A loop methionine of the target, a DUF1125 domain-containing protein from Lactococcus, lies against both the framework and the CDRs of the starting nanobody (VHH). All structures and binding effects described here come from computation, not from experiment.

Target sequence: MTVESLLKKLDAGINIILKDTHDRTLINFIYRGHTEMFDSAFLNREVNIFRTNCSGTVIVNLEDTKND

Starting binder: QVQLQESGGGLVQPGGSLRLSCAASGFTSRGLSMSWVRQAPGEGREWVSRIDLSSGTTYYADSVKGRFTIARDNVKNTLYLLMDSLKSDDTAVYYCARLAYDSSTRQYYLYWGQGTQVTVSS

Co-folded model of the target and the binder:
């Protein structure tokens, strides 16, 4: 699934951390309910796995791109 | 220090026009997209328009198509929102947002401006 597809399933106000395959943080942000502000390449990145922590943060490990 | 500064808001009558500006300064990272997002009193933020910085492709919310135009001056590193045929429903604080990627930190950064007030009243 893509980053766009995942975000569209989430409520606004959720804190989101995207990570690469080496568990390094790519971005930490509050999702405000709109995917359209992100560029197409960002939205098309593939999700490897995701989980939530006890604070309700969604933590997402992405597949690598050649620009990582 | 990186900064986004909006300007050009004001009071206008219905049917009027305004041009908003968002000056970007201090960015050494690669810009991926810039957007306009608005927030009316007592409401959540609503995305208005985006430009992809590599392709120049523009996108608009259905509520503003045909009335608003997003444009960028690459020399001045300034984003514009040209607003025509303004309605009372367009009354909001308008924010500029920028998504960037920094290869030295290998991170994306999402930046927001402070906002500029647009008021459309009869």
């Amino acid at each position: 699934m893509t980053v766009e597809s995942l975000l569209k399933k989430l409520d606004a106000g959720i804190n989101i951390i995207l990570k690469d395959t080496h568990d390094r943080t790519l971005i930490n942000f509050i999702y405000r309910g709109h995917t359209e502000m992100f560029d197409s390449a960002f939205l098309n990145r593939e999700v490897n796995i995701f989980r939530t922590n006890c604070s309700g943060t969604v933590i997402v490990n992405l597949e690598d791109t050649k620009n990582d | 220090q990186v900064q986004l500064q909006e300007s050009g808001g004001g009071l206008v009558q219905p049917g009027g026009s305004l041009r908003l500006s968002c000056a970007a300064s201090g960015f050494t990272s690669r810009g991926l997209s810039m957007s306009w997002v608005r927030q009316a009193p007592g409401e959540g933020r609503e995305w208005v328009s985006r430009i992809d910085l590599s392709s120049g492709t523009t996108y608009y919310a259905d509520s503003v198509k045909g009335r608003f135009t997003i444009a960028r001056d690459n020399v001045k590193n300034t984003l514009y929102l040209l607003m025509d045929s303004l309605k009372s429903d367009d009354t909001a604080v308008y924010y500029c947002a920028r998504l960037a990627y920094d290869s030295s930190t290998r991170q994306y950064y999402l930046y927001w401006g402070q906002g500029t007030q647009v008021t459309v009243s009869s």

Numbering is sequential along each chain and follows no antibody scheme. The methionine, target Met37, shares its loop with Glu36, Phe38 and Asp39. The binder's CDR3 also reaches target Phe42 in a helix and Leu26 and Ile27 in a strand.

## Variant 1: position 97

Substituting binder Ala97 to Asn, at the base of CDR3, reduces predicted binding. The alanine only grazes target Met37, and the variant cannot be placed reliably. A larger, polar amide may be a poor neighbour for the methionine.

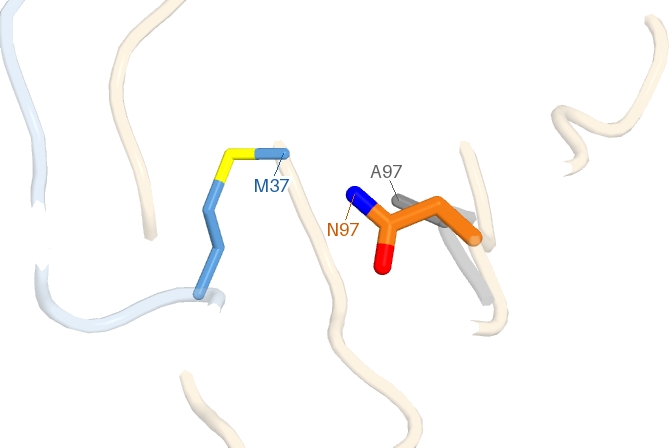
Ala97 to Asn beside target Met37, with the old side chain in gray, the new one in orange and the target in blue. Each close-up shows one of several predicted models, with close polar atoms joined by dashes; the text counts only contacts that most of the models share.

## Variant 2: positions 33 and 110

With binder Ser33 to Asp in CDR1 and Leu110 to Tyr in CDR3, predicted affinity decreases sharply. Ser33 hydrogen-bonds to the backbone of target Met37, while Leu110 rests against target Met37 and Phe38. The new pose is uncertain, and either a lost hydrogen bond or crowding by the ring could be responsible.

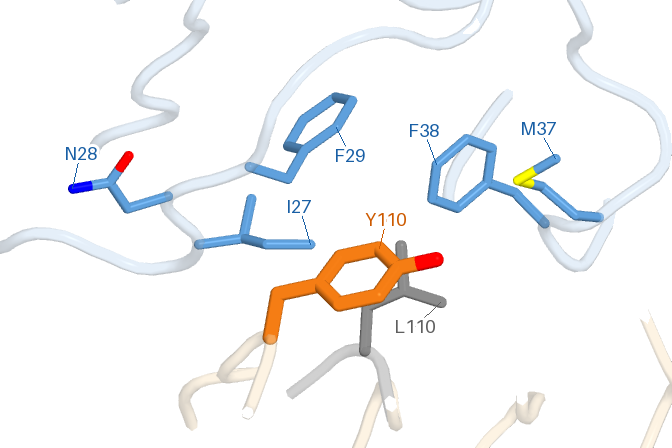
Leu110 to Tyr, with target Ile27, Phe29, Met37 and Phe38.

## Variant 3: positions 99 and 108

The binder's CDR3 takes Leu99 to His and Tyr108 to Phe, and the predicted effect is negative. Leu99 contacts target Phe38 and Phe42, and Tyr108 hydrogen-bonds to target Arg45. No dependable pose emerges. Histidine adds polarity at a hydrophobic patch and phenylalanine lacks the hydroxyl, so either might contribute.

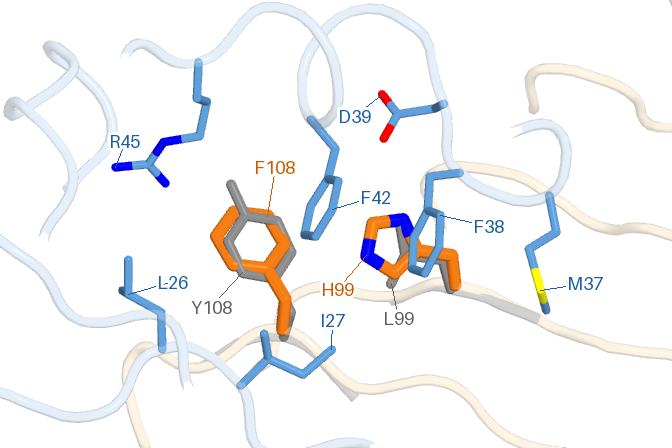
Leu99 to His and Tyr108 to Phe, overlaid on the earlier pose near target Leu26, Phe38, Phe42 and Arg45.

## Variant 4: position 52

Binder Asp52 to Tyr, in CDR2, greatly reduces predicted binding. The aspartate sits just within reach of target Asp39 and Ser40. The tyrosine's contacts cannot be assigned, but there may be too little room here for a ring.

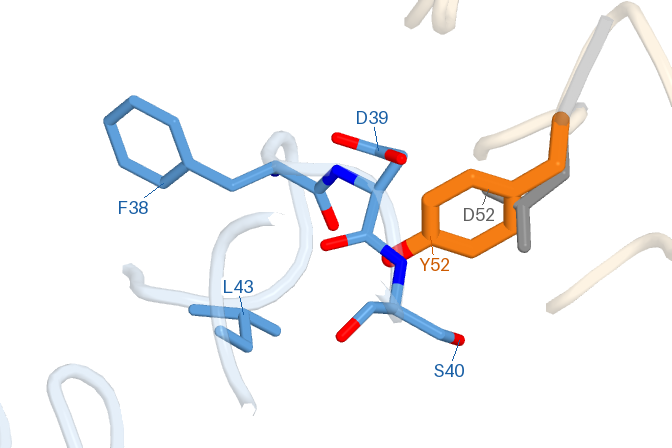
Asp52 to Tyr, overlaid on the earlier pose near target Asp39 and Ser40.

## Variant 5: position 35

For binder Ser35 to Arg, in CDR1, the predicted effect is strongly negative. The small serine lies against target Met37, whereas the variant has no well-defined binding mode. A long, charged side chain probably fits badly so close to the methionine.

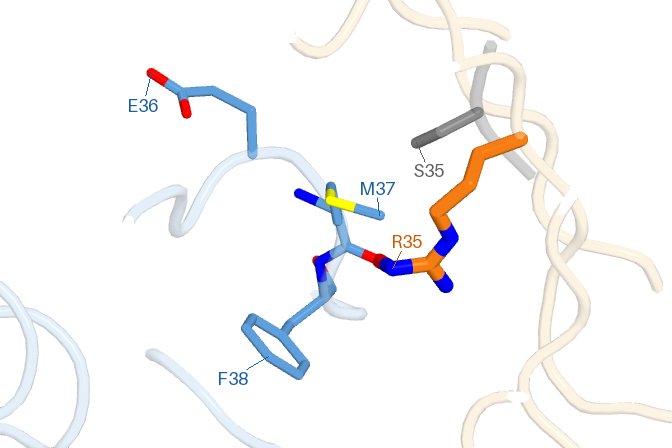
Ser35 to Arg, with target Glu36, Met37 and Phe38.

## Variant 6: positions 29 and 107

Pairing binder Ser29 to Gly in CDR1 with Gln107 to Arg in CDR3 increases predicted affinity. Position 29 has no lasting target contact before or after. Gln107 touches target Leu26, and the longer arginine extends this packing to Thr25. Wider coverage of the strand is a plausible cause, although an effect of glycine on CDR1 shape cannot be excluded. Both substitutions enter the current lead.

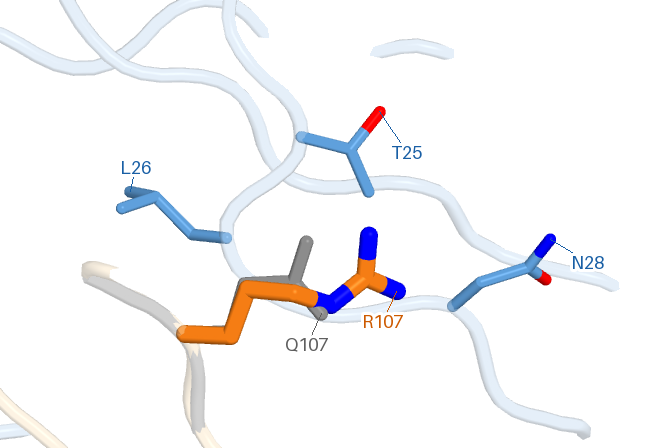
Gln107 to Arg, with target Thr25, Leu26 and Asn28.

## Variant 7: position 101

When binder Tyr101 changes to Trp in CDR3, predicted binding is improved. The tyrosine only brushes target Asn67 and Asp68, while tryptophan settles against target Leu26. The broad indole probably offers the leucine a useful hydrophobic surface, outweighing the loss of packing between binder Arg106 and target Arg24. Trp101 is carried forward.

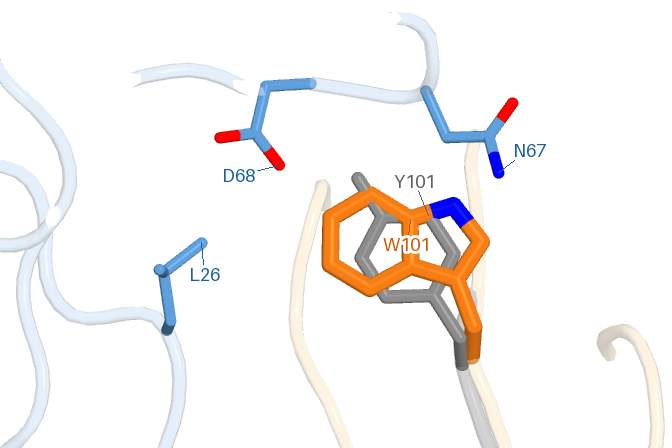
Tyr101 to Trp, with target Leu26, Asn67 and Asp68.

## Variant 8: position 107

Binder Arg107 to Leu causes a large decrease in predicted affinity relative to the current lead. Arginine runs along target Thr25 and Leu26, but the leucine variant has no trustworthy placement. A shorter, branched hydrocarbon apparently cannot stand in for it, even next to a target leucine.

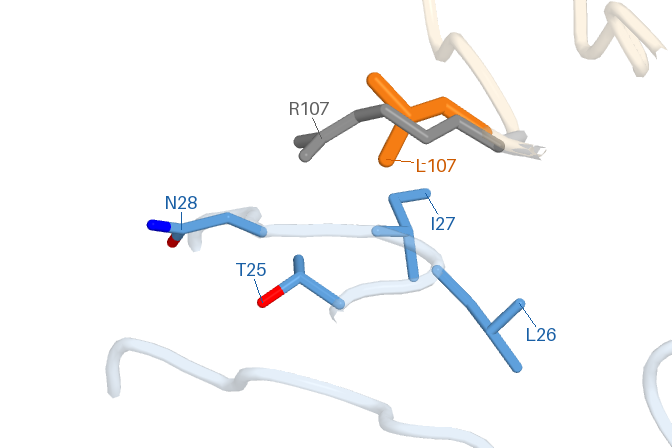
Arg107 to Leu, with target Thr25, Leu26, Ile27 and Asn28.

## Variant 9: positions 50 and 101

Binder Arg50 to Asn in CDR2, together with Trp101 to Glu in CDR3, has a strongly negative predicted effect. Arg50 hydrogen-bonds to the backbone of target Glu36 and Phe38, and Trp101 covers target Leu26. The new geometry is unresolved. Both patches may suffer, and their shares cannot be separated here.

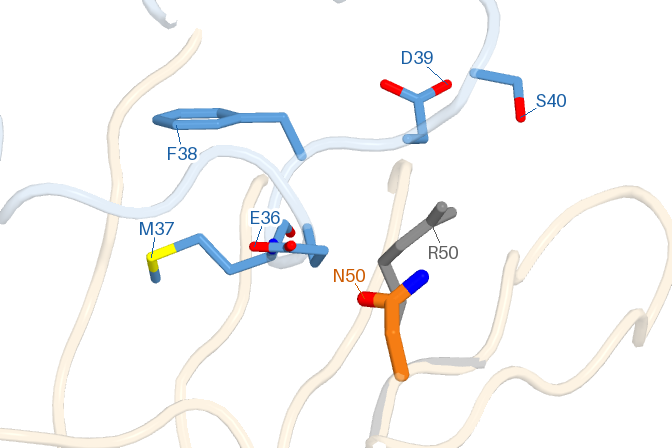
Arg50 to Asn, overlaid on the earlier pose beside target Glu36 through Ser40.

## Variant 10: positions 50 and 59

Combining Arg50 to Asn with Tyr59 to Asn, both in the binder's CDR2, leaves predicted binding much reduced. Tyr59 has only marginal contact with target Ser40, whereas Arg50 engages the Met37 loop extensively. That makes the arginine the likelier cause, although this pair isolates neither and yields no reliable structure.

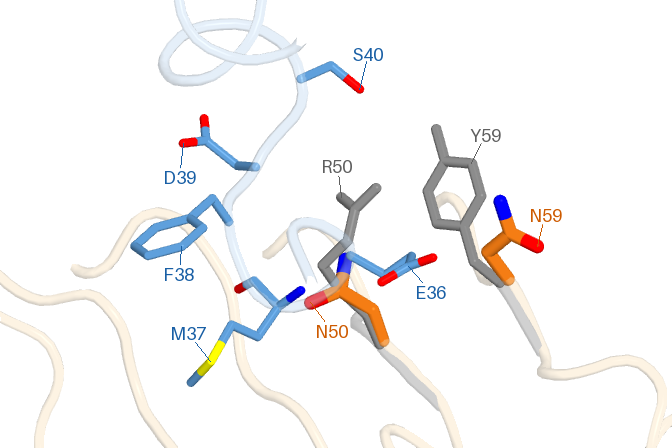
Arg50 to Asn and Tyr59 to Asn, overlaid on the earlier pose beside target Glu36 through Ser40.

## Variant 11: position 108

After binder Tyr108 to Val in CDR3, predicted affinity decreases steeply. Tyrosine lies across target Leu26, Ile27 and Phe42, hydrogen-bonds to target Arg45, and pairs backbone to backbone with Leu26. The variant's placement is doubtful. Valine could in principle keep the backbone bond, but it seems too short to bridge strand and helix.

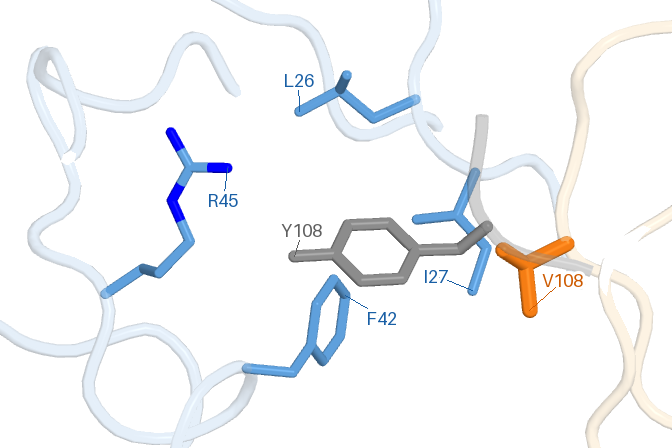
Tyr108 to Val, with target Leu26, Ile27, Phe42 and Arg45.

## Variant 12: position 35

Binder Ser35 to Trp, in CDR1, severely reduces predicted binding. Serine's contact with target Met37 gives way to an uncertain arrangement. Since arginine and tryptophan fare alike despite their different chemistry, size is the likely problem.

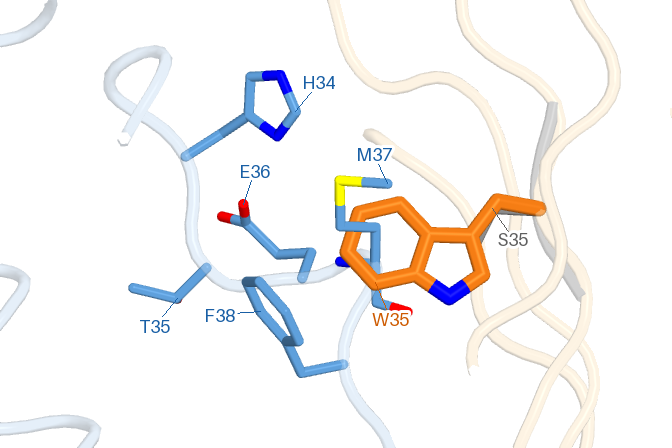
Ser35 to Trp, overlaid on the earlier pose beside target His34 through Phe38.

## Variant 13: position 107

The predicted effect of binder Arg107 to Glu is large and negative. No clear pose replaces the arginine's packing along target Thr25 and Leu26. Charge reversal may be unfavourable against this acidic protein, but Arg107 shows no salt bridge, and neutral leucine also does poorly.

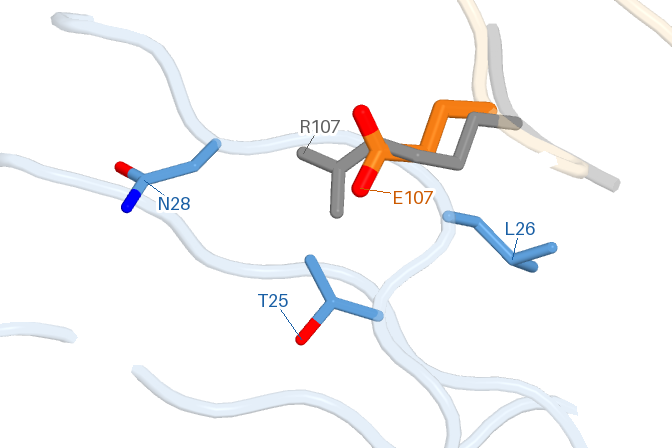
Arg107 to Glu, with target Thr25, Leu26 and Asn28.

## Variant 14: position 50

On its own, binder Arg50 to Asn greatly decreases predicted affinity. Arginine packs against target Met37 and Phe38 while donating hydrogen bonds to the loop backbone. The variant cannot be positioned with confidence, but asparagine is probably too short to do both jobs. This substitution could suffice to explain variants 9 and 10, so the effects of its partners there remain unknown.

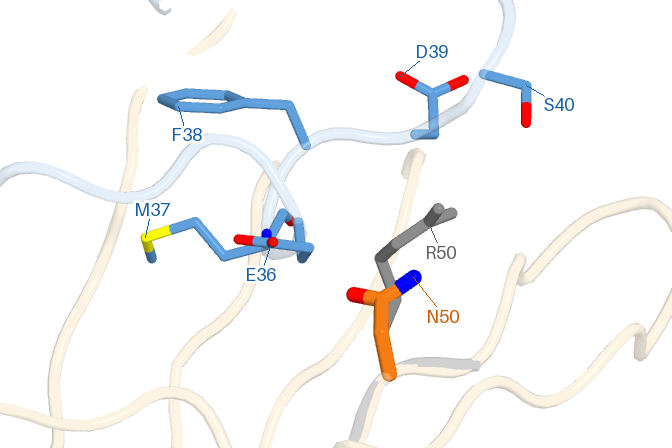
Arg50 to Asn, laid onto the earlier pose with target Glu36, Met37 and Phe38.

## Variant 15: position 107

With binder Arg107 to Trp, predicted binding is heavily reduced. Whether the indole reaches target Thr25 and Leu26, as arginine does, is unclear because the complex is poorly defined. Alongside leucine and glutamate, this suggests a preference for a long, flexible, polar side chain without negative charge.

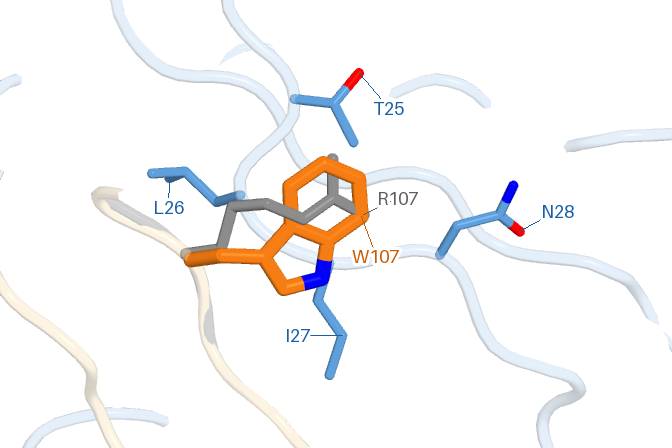
Arg107 to Trp, with target Thr25, Leu26, Ile27 and Asn28.

## Variant 16: position 99

Binder Leu99 to Phe, in CDR3, has a positive predicted effect. Phenylalanine keeps the contacts with target Phe38 and Phe42 and adds Asp39, so its ring probably fills this aromatic patch better.

Elsewhere, binder Val37 gains contact with target Met37 as binder Ser35 loses it, and binder Trp47 leaves target His34. Binder Arg45 is also no longer close to target Arg32, which may ease repulsion. Phe99 joins the current lead.

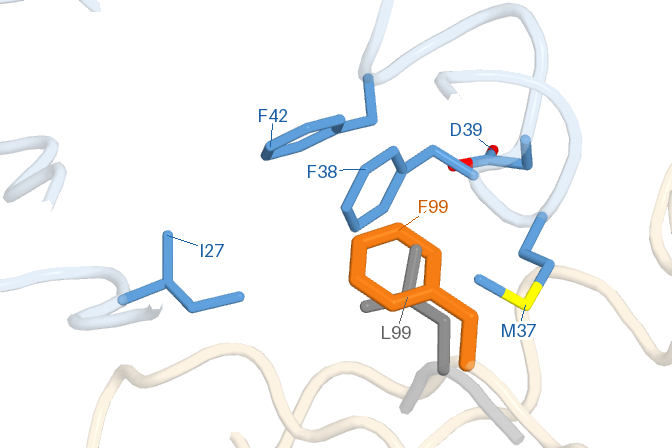
Leu99 to Phe, with target Met37, Phe38, Asp39 and Phe42.

## Variant 17: position 59

Changing binder Tyr59 to Phe in CDR2 leaves predicted binding essentially unchanged. In the current lead, the tyrosine hydrogen-bonds to target Ser40, which phenylalanine hardly reaches. The bond seems to add little, perhaps because water can replace it. Tyr59 stays.

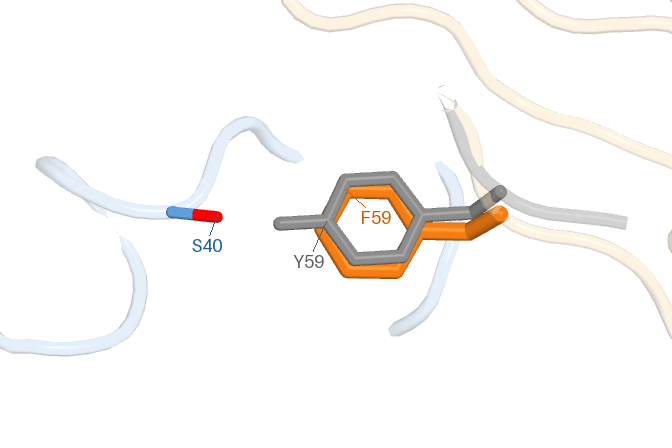
Tyr59 to Phe, with target Ser40.

## Variant 18: position 32

For binder Leu32 to Phe, in CDR1, predicted affinity decreases sharply. Both side chains rest against target Asp39, so the contacts do not explain the loss. Leu32 is retained.

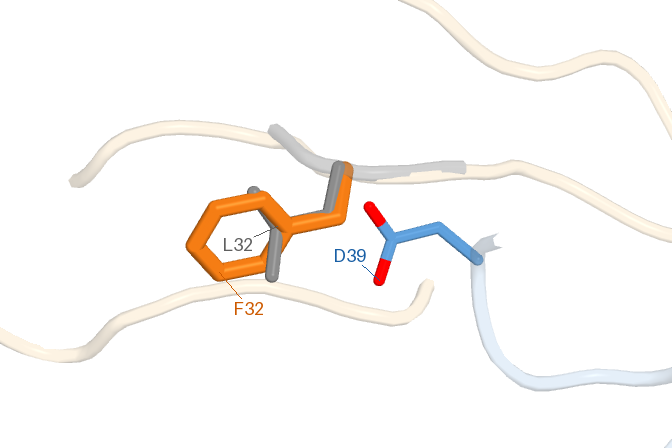
Leu32 to Phe, with target Asp39.

## Variant 19: position 101

Binder Trp101 to Met, in CDR3, reduces predicted binding. Tryptophan covers target Leu26, while methionine finds no stable partner, and binder Arg107 loses its contact with target Thr25. The rigid indole may both pack against the strand and support the CDR3 conformation.

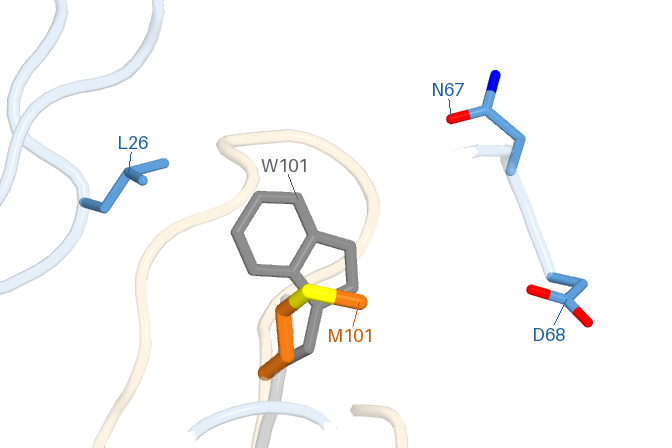
Trp101 to Met, with target Leu26, Asn67 and Asp68.

## The resulting design

The best design overall is variant 16, which carries Ser29 to Gly, Leu99 to Phe, Tyr101 to Trp and Gln107 to Arg. Its predicted binding is greatly improved over the start, and its interface is modelled with confidence.

Final binder: QVQLQESGGGLVQPGGSLRLSCAASGFTGRGLSMSWVRQAPGEGREWVSRIDLSSGTTYYADSVKGRFTIARDNVKNTLYLLMDSLKSDDTAVYYCARFAWDSSTRRYYLYWGQGTQVTVSS

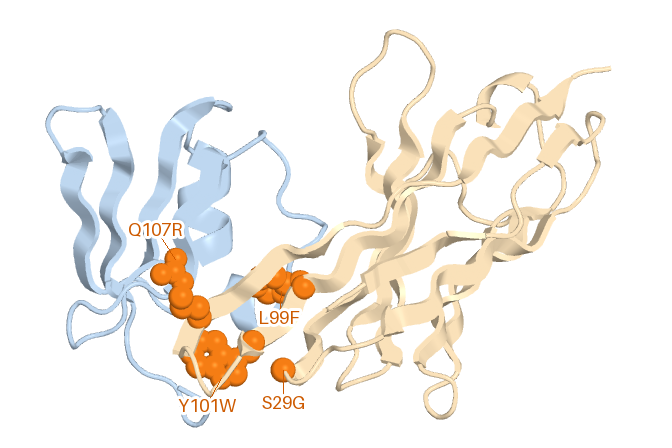
The whole final complex, with the target in pale blue, the binder in pale orange and side chains that differ from the start as orange spheres.

## What the target wants

At the target's Met37 loop, the predictions favor arginine at binder position 50, long enough to pack against the loop and hydrogen-bond to its backbone. Binder Ser33 also bonds to that backbone, while framework Val37 and Trp112 contact the methionine. Nearby, small residues are preferred at binder positions 35 and 97.

Over target Leu26, Phe38 and Phe42, the predictions favor an aromatic CDR3: Phe99 against the phenylalanines, Trp101 on the leucine, and Tyr108 spanning strand and helix. Arginine is the preferred residue at binder position 107, although its advantage over glutamine appears only together with Gly29. Binder position 59 accepts either tyrosine or phenylalanine.

The binder changes to avoid, by these predictions, are added bulk at 35 or 52, phenylalanine at 32, asparagine at 97, shorter side chains at 50 or 108, methionine at 101, and leucine, glutamate or tryptophan at 107.